Engineering a nanobody against RutB

The target is peroxyureidoacrylate/ureidoacrylate amidohydrolase RutB from Pseudomonadota.

Target sequence: MVVVDMQNDFVRQGAPLEVPTSRATIPVISGLVDTFHARDLPVIFTRFVSGPEPGLMWLWSPECRPDTKCCWPGRLRSYDDADGALDCAAVVDELRPEAGDIVIDKRGYGAFHGTDLSARLRYLNVSSLVVTGTVTQICVEETAREAFHHGFRTTMVSDGVSSYAPDLHAATLKNFALKFGWVAGAEEVASWL

Starting nanobody, numbered sequentially along the chain: EVQLVESGGGVVQPGGSLRLSCAASGSIPGYKATAWYRQAPGKQRELVALINRFGYIISADSVKGRFTISRVNAKDTVYLQMNSLRPEDTALYYCYMRDRTGDISHGYWGQGTLVTVSS

Co-folded model of the target and the binder:
Amino acid sequence: MVVVDMQNDFVRQGAPLEVPTSRATIPVISGLVDTFHARDLPVIFTRFVSGPEPGLMWLWSPECRPDTKCCWPGRLRSYDDADGALDCAAVVDELRPEAGDIVIDKRGYGAFHGTDLSARLRYLNVSSLVVTGTVTQICVEETAREAFHHGFRTTMVSDGVSSYAPDLHAATLKNFALKFGWVAGAEEVASWL
Amino acid sequence: EVQLVESGGGVVQPGGSLRLSCAASGSIPGYKATAWYRQAPGKQRELVALINRFGYIISADSVKGRFTISRVNAKDTVYLQMNSLRPEDTALYYCYMRDRTGDISHGYWGQGTLVTVSS
């Protein structure tokens, strides 16, 4: 199972990259994570990291300019729906990774690009992926389509992915199911475990 | 060491009901989730239902609408209400509970309680 970019700067209210509907996916993702853990199946979290080291996103993503400091590890930010300042790049506490989970920091949208994700999946003898997280038509789509191209049987969890753009969200799910893999709800996915 | 005690198993006619319970023998300060699994003779152990610390519930398709998992928050007791029982529900039912301390979590299995649905 892959949990894409469920970080404070995407999920929290008032965040620079806020996806409001991502908060509704927290219970769904949490339930799947607990199901995977109960079966001793691998859970992988990804984190988008835009700095402090310069990167390509500074050039064409307005929200990722160095003055915003969005998703910089160790950068503390206050959010409207949380007590105190939180690490903006950290996975939300409701989904906080366990010591046995894998955490992959990525500088781009797809989780395979410039990371060791493919090597880790081969080491674990993984042949199929279940993909959740945010944003549906961006990091989630790129990760799921990369997984297809790496030869993984890939499912996007329809109630475990979120977007700020309902039309792009629906189009991503429709297009993925057409040519790249499966789309299924979390309860259906849990029934395969 | 936490031990899980299942109870409520037995013999019931098709269409009958049973309520399983799972109680922990000790405190579970980092409670994450409880699941019910079942294993029929010659088959692999399968998930029946899960409830997590946020109250999110997952149920197997084979038991949807018939089985209900619930948790009593004041105690670490989880129930499985089984209605409209069928002969194919005959299995050894196991409680599984997951507890987290810091970044490390442990899973605990009960010894199981037998459910027999006889025609």
């Amino acid at each position: 199972m892959v949990v894409v970019d469920m970080q404070n700067d995407f999920v929290r209210q008032g965040a620079p990259l806020e996806v409001p509907t991502s908060r509704a996916t927290i219970p769904v993702i949490s339930g799947l994570v607990d199901t995977f853990h109960a079966r001793d199946l691998p859970v992988i979290f990804t984190r988008f990291v835009s700095g402090p080291e310069p990167g390509l996103m500074w050039l064409w993503s307005p929200e990722c300019r160095p003055d915003t400091k969005c998703c910089w590890p160790g950068r503390l930010r206050s959010y409207d729906d949380a007590d105190g300042a939180l690490d903006c790049a950290a996975v939300v506490d409701e989904l906080r990774p366990e010591a046995g989970d894998i955490v992959i920091d990525k500088r781009g949208y797809g989780a395979f690009h410039g990371t060791d994700l493919s090597a880790r999946l081969r080491y674990l003898n993984v042949s199929s992926l279940v993909v959740t997280g945010t944003v549906t038509q961006i990091c989630v789509e790129e990760t799921a389509r990369e997984a297809f191209h790496h030869g993984f049987r890939t499912t996007m969890v329809s109630d475990g992915v979120s977007s700020y753009a309902p039309d792009l969200h629906a189009a991503t799910l429709k297009n993925f199911a057409l040519k790249f893999g499966w789309v299924a709800g979390a309860e259906e996915v849990a029934s395969w475990l | 060491e936490v031990q899980l005690v299942e109870s409520g198993g037995g013999v019931v006619q098709p269409g009958g009901s049973l309520r399983l319970s799972c109680a922990a023998s000790g405190s579970i300060p980092g409670y994450k989730a409880t699941a019910w699994y079942r294993q029929a003779p010659g088959k692999q152990r399968e998930l029946v239902a899960l409830i997590n610390r946020f109250g999110y519930i997952i149920s197997a398709d084979s038991v949807k609408g018939r089985f209900t998992i619930s948790r009593v928050n004041a105690k670490d007791t989880v129930y499985l209400q089984m209605n409209s029982l069928r002969p194919e529900d005959t299995a050894l039912y196991y409680c599984y509970m997951r507890d987290r301390t810091g970044d490390i979590s442990h899973g605990y299995w009960g010894q199981g309680t037998l459910v027999t649905v006889s025609s």

All structures and binding effects described here are computed predictions, not measurements.

The first candidate carries Y56V in CDR2, where the tyrosine lies against target P27, V28 and G31. The change is predicted to diminish binding greatly, and the starting design remains the incumbent. No reliable complex emerges. A short, branched valine probably cannot cover the stretch of helix that the aromatic ring spans.

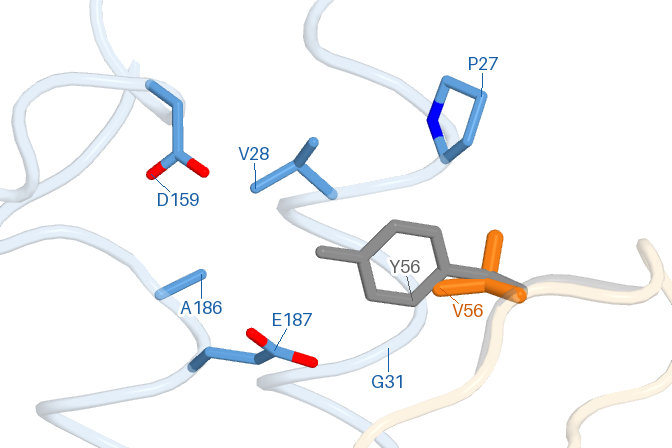
Y56V near target P27, V28 and G31, with the old side chain gray, the new one orange and target residues blue. These views use one predicted model apiece and draw its polar contacts as dashes; some don't hold up in repeat predictions, and the text doesn't count them.

Next comes L50F+F54V. In the incumbent, L50 rests on target D34, and F54 on target S30 and E94. Predicted affinity decreases sharply, and the nanobody cannot be placed with confidence. Crowding at position 50 or loss of aromatic surface at 54 could each be responsible.

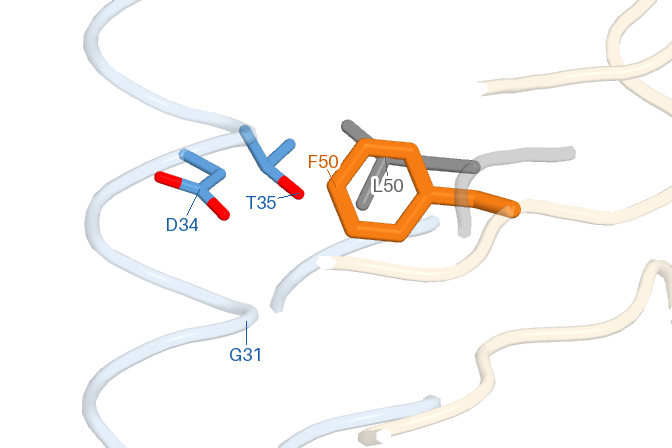
L50F beside target G31, D34 and T35.

R100E reverses a charge in CDR3. The arginine hydrogen-bonds to the backbone of target R96 and P97 and lies against target R96 and E98, close to the positive charge of R96. This candidate far outperforms the start in silico and becomes the incumbent. E100 forms a salt bridge with target R96, while binder N52, R53 and F54 gain contacts with target P27, E94 and I26, respectively. Relief of charge repulsion likely outweighs the hydrogen bonds given up.

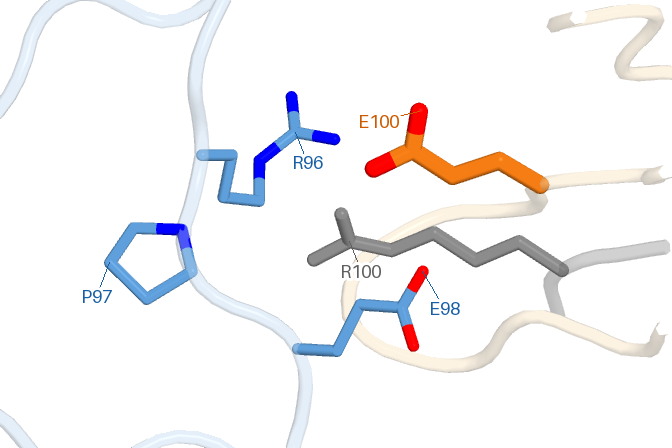
R100E with target R96, P97 and E98.

I58F+Y96M alters an isoleucine that touches target G31, E187 and A190, and a tyrosine that touches target A38. The predicted effect is strongly negative. F58 settles on target T35 and A190, M96 finds no lasting partner, and binder N52 and Y56 lose their hold on target P27. New framework contacts with target A38 and R39 suggest that the nanobody has shifted, though either change could be the cause.

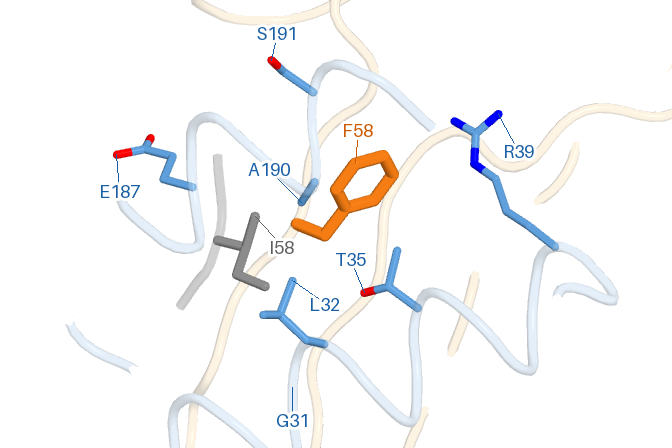
I58F among target G31, T35, E187 and A190.

I57R replaces a CDR2 residue that only grazes target E187. It is predicted to destabilize the complex severely, and no dependable binding mode is found. An arginine near a glutamate might seem attractive, and the slight original contact does not explain the result. The isoleucine may help maintain the shape of CDR2.

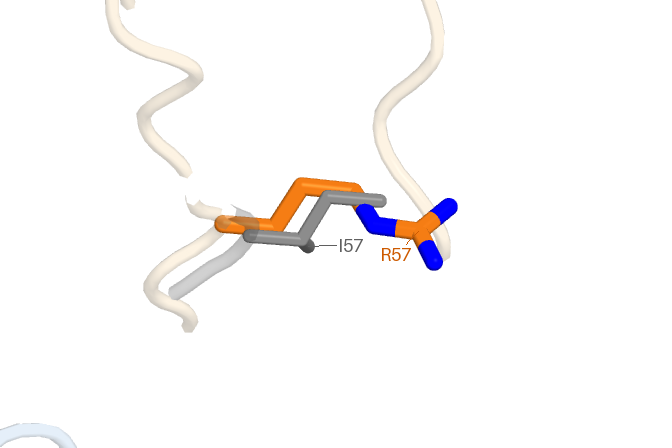
I57R, with no target residue close enough to be drawn.

G102W+D103L changes adjacent CDR3 residues that both engage target R96, the glycine through a backbone hydrogen bond and the aspartate through a salt bridge. The pair underperforms the incumbent in silico. W102 makes no consistent contact, and L103 merely brushes target A99. Polar interactions appear to have been traded for hydrophobic bulk that finds little to cover.

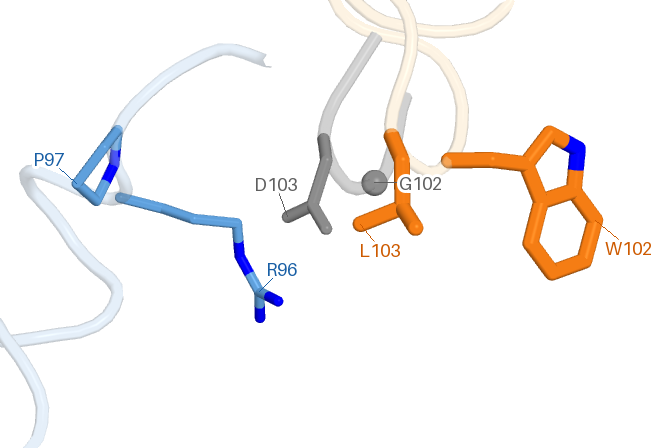
G102W+D103L near target R96 and P97.

In CDR1, A33R replaces an alanine that sits against target D34. A large decrease in predicted affinity follows, with no credible arrangement of the two proteins. Although arginine could in principle pair with the aspartate, a space that suits a methyl group probably cannot hold so long a side chain.

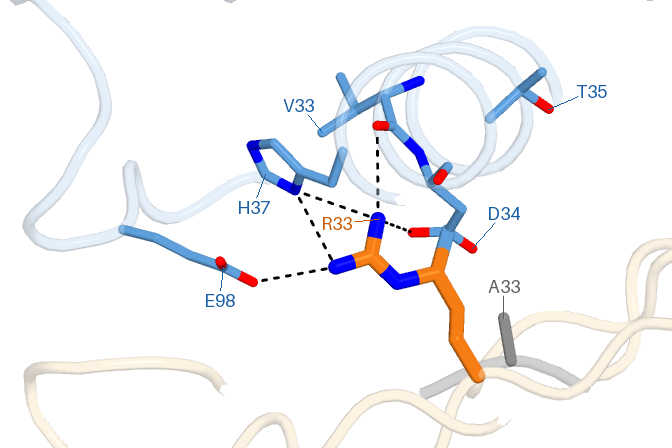
A33R facing target D34, H37 and E98.

R53K+E100L changes an arginine that hydrogen-bonds to the backbone of target E94 and the glutamate paired with target R96. The combination is predicted to boost binding, and both changes enter the incumbent. K53 has no stable contact, while L100 lies against target E98. Neither change can be credited alone, but the salt bridge at position 100 appears dispensable. This supports the idea that R100E helped largely by removing a positive charge.

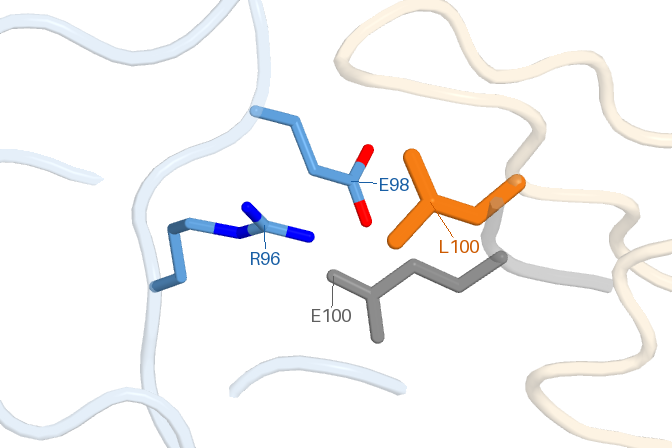
E100L with target R96 and E98.

Y56F removes only the hydroxyl from the ring that covers target P27, V28 and G31. The predicted effect is negative and large. F56 retains just the G31 contact, binder F54 leaves target E94, and binder I58 leaves target G31 and E187. The hydroxyl may help seat CDR2, although the tyrosine shows no hydrogen bond to the target that would explain its importance.

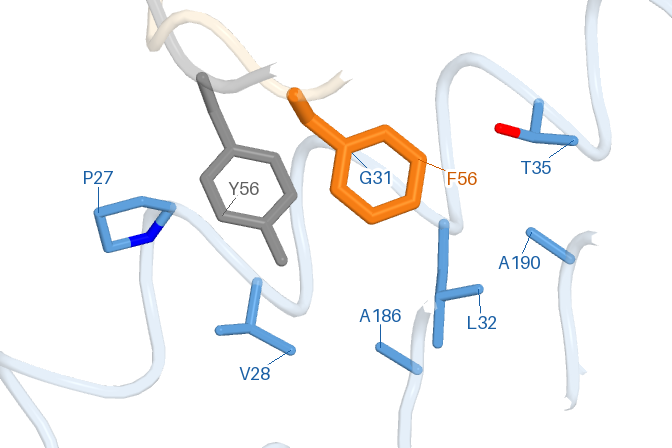
Y56F beside target P27, V28 and G31.

L50Y+R98N involves two loops. Binder L50 touches target D34 and T35, while binder R98 leans on target H37, hydrogen-bonds to its backbone and forms a salt bridge with target E98. In silico, the candidate underperforms by a wide margin and yields no trustworthy complex. Asparagine cannot replace the arginine's charge or reach, and a ring at position 50 may crowd the target helix, but the two effects cannot be separated.

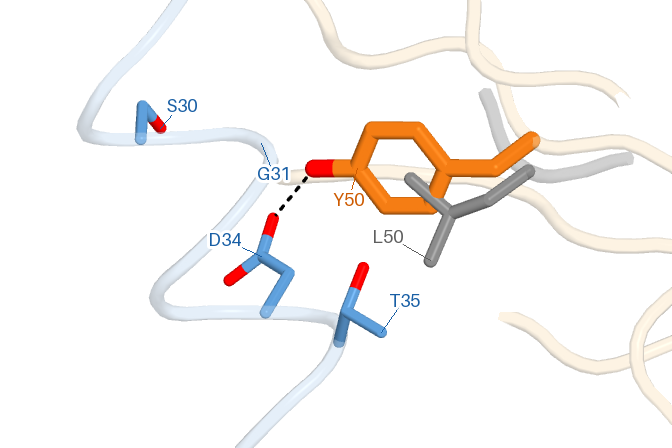
L50Y near target S30, G31, D34 and T35.

S105G removes a CDR3 side chain that hydrogen-bonds to target E98. Predicted affinity increases greatly, making this candidate the incumbent. G105 hardly meets E98, and binder K32 loses its salt bridge to that residue. However, binder N52 regains its hydrogen bond to the backbone of target P27, F54 again reaches target I26, and L100 now touches target R96. Glycine's small size or backbone freedom may let the wider interface settle more favorably.

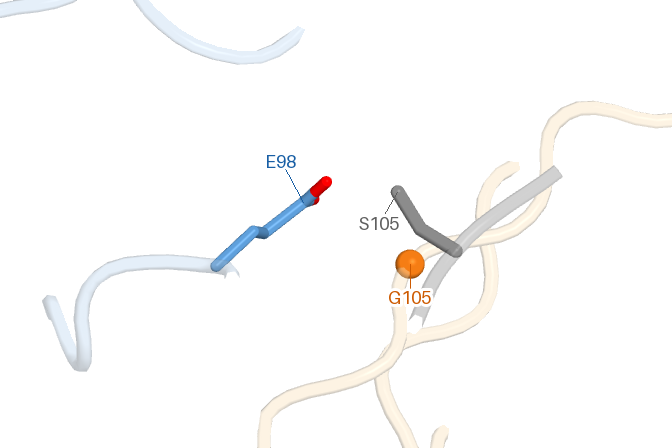
S105G next to target E98.

L100V shortens the side chain lying against target R96 and E98. Predicted binding is essentially unchanged, so the incumbent keeps leucine. V100 still touches target E98, which binder D103 now also contacts, while binder G102 loses its hydrogen bond to target R96. The position seems to accept either aliphatic residue.

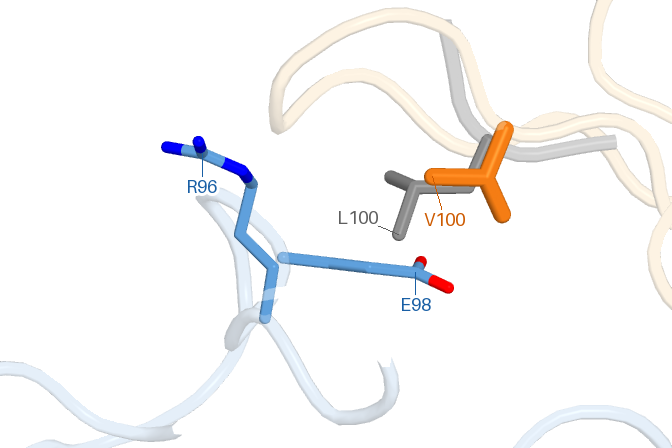
L100V with target R96 and E98.

Y56F+L100R changes the tyrosine now resting on target P27 and V28, together with the leucine on target R96 and E98. The pair is predicted to destabilize the complex markedly. F56 keeps both contacts, and R100 again hydrogen-bonds to the backbone of target R96 and P97, bringing like charges together. Each residue has already been disfavored in a single-change comparison, so both plausibly contribute.

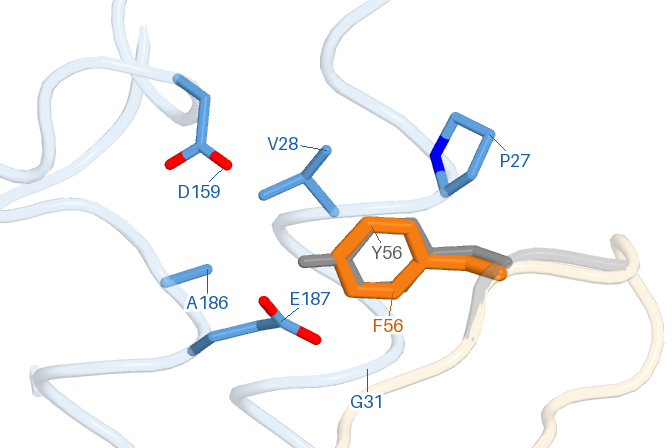
Y56F near target P27, V28 and G31.

Y96H+R98S replaces the binder tyrosine that meets target A38 and the binder arginine that touches target H37 and pairs with target E98. Predicted affinity decreases steeply, and the nanobody's placement becomes uncertain. Loss of the arginine's salt bridge is a reasonable suspect, as with R98N, but neither position has been changed alone.

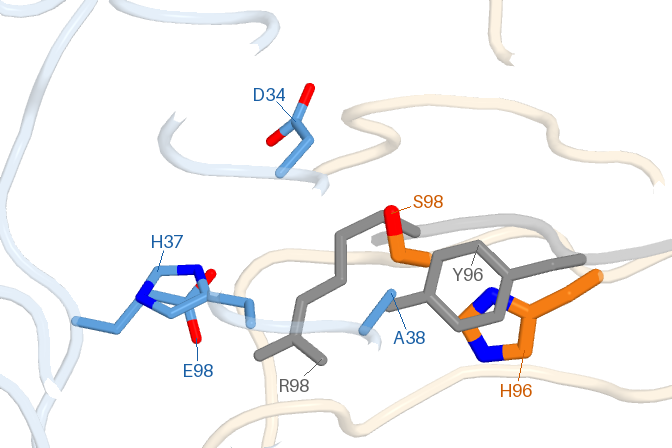
Y96H+R98S with target D34, H37, A38 and E98.

G105E puts a side chain where the incumbent's glycine only skims target E98. The change is predicted to diminish binding substantially and is not kept. E105 presses against target E98 and lies near target D34, so repulsion among the carboxylates is the likely reason. Binder R45 also loses its backbone hydrogen bond to target R39.

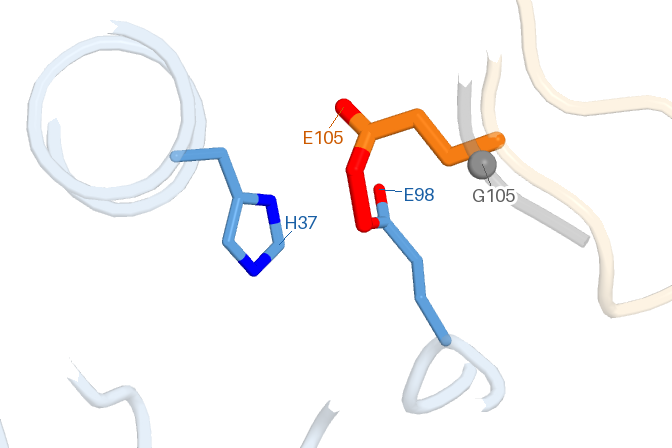
G105E beside target H37 and E98.

The best design overall carries R53K+R100L+S105G relative to the starting nanobody. It far outperforms the start in silico, and its interface is predicted with confidence.

Final sequence: EVQLVESGGGVVQPGGSLRLSCAASGSIPGYKATAWYRQAPGKQRELVALINKFGYIISADSVKGRFTISRVNAKDTVYLQMNSLRPEDTALYYCYMRDLTGDIGHGYWGQGTLVTVSS

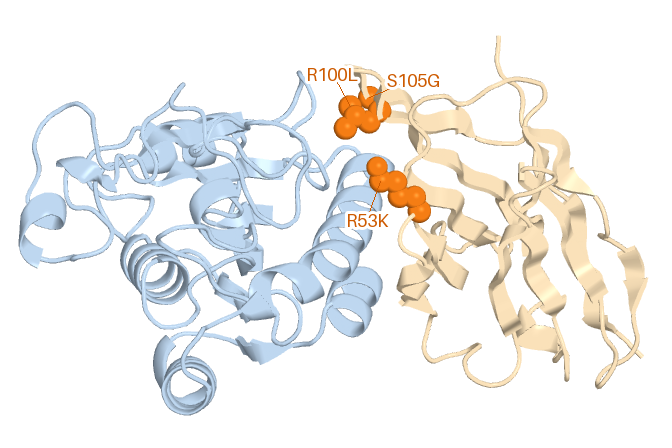
The final complex, with the target pale blue, the nanobody pale orange and side chains that differ from the start as orange spheres.

Against RutB, the predictions favor a binder whose CDR2 fits closely along the helix containing target P27 and G31. Binder F54 and Y56 supply aromatic surface, N52 supplies a hydrogen bond to the target backbone, and I58 extends the packing to target E187 and A190. Tyrosine at 56 is preferred over both valine and phenylalanine. A small alanine at 33 and isoleucine at 57 are each strongly preferred over arginine. Paired changes suggest, less firmly, keeping F54 and Y96 and avoiding aromatic residues at 50 and 58.

Around this core, the favored design pairs binder K32, K64 and R98 with target D34, E187 and E98, respectively, and the backbone of binder G102 and D103 hydrogen-bonds to target R96 and A99. The predictions favor leucine or valine at position 100, with glutamate also much better than an arginine beside target R96. At position 105 they favor glycine over serine, and they strongly disfavor a glutamate facing the acidic patch of target D34 and E98.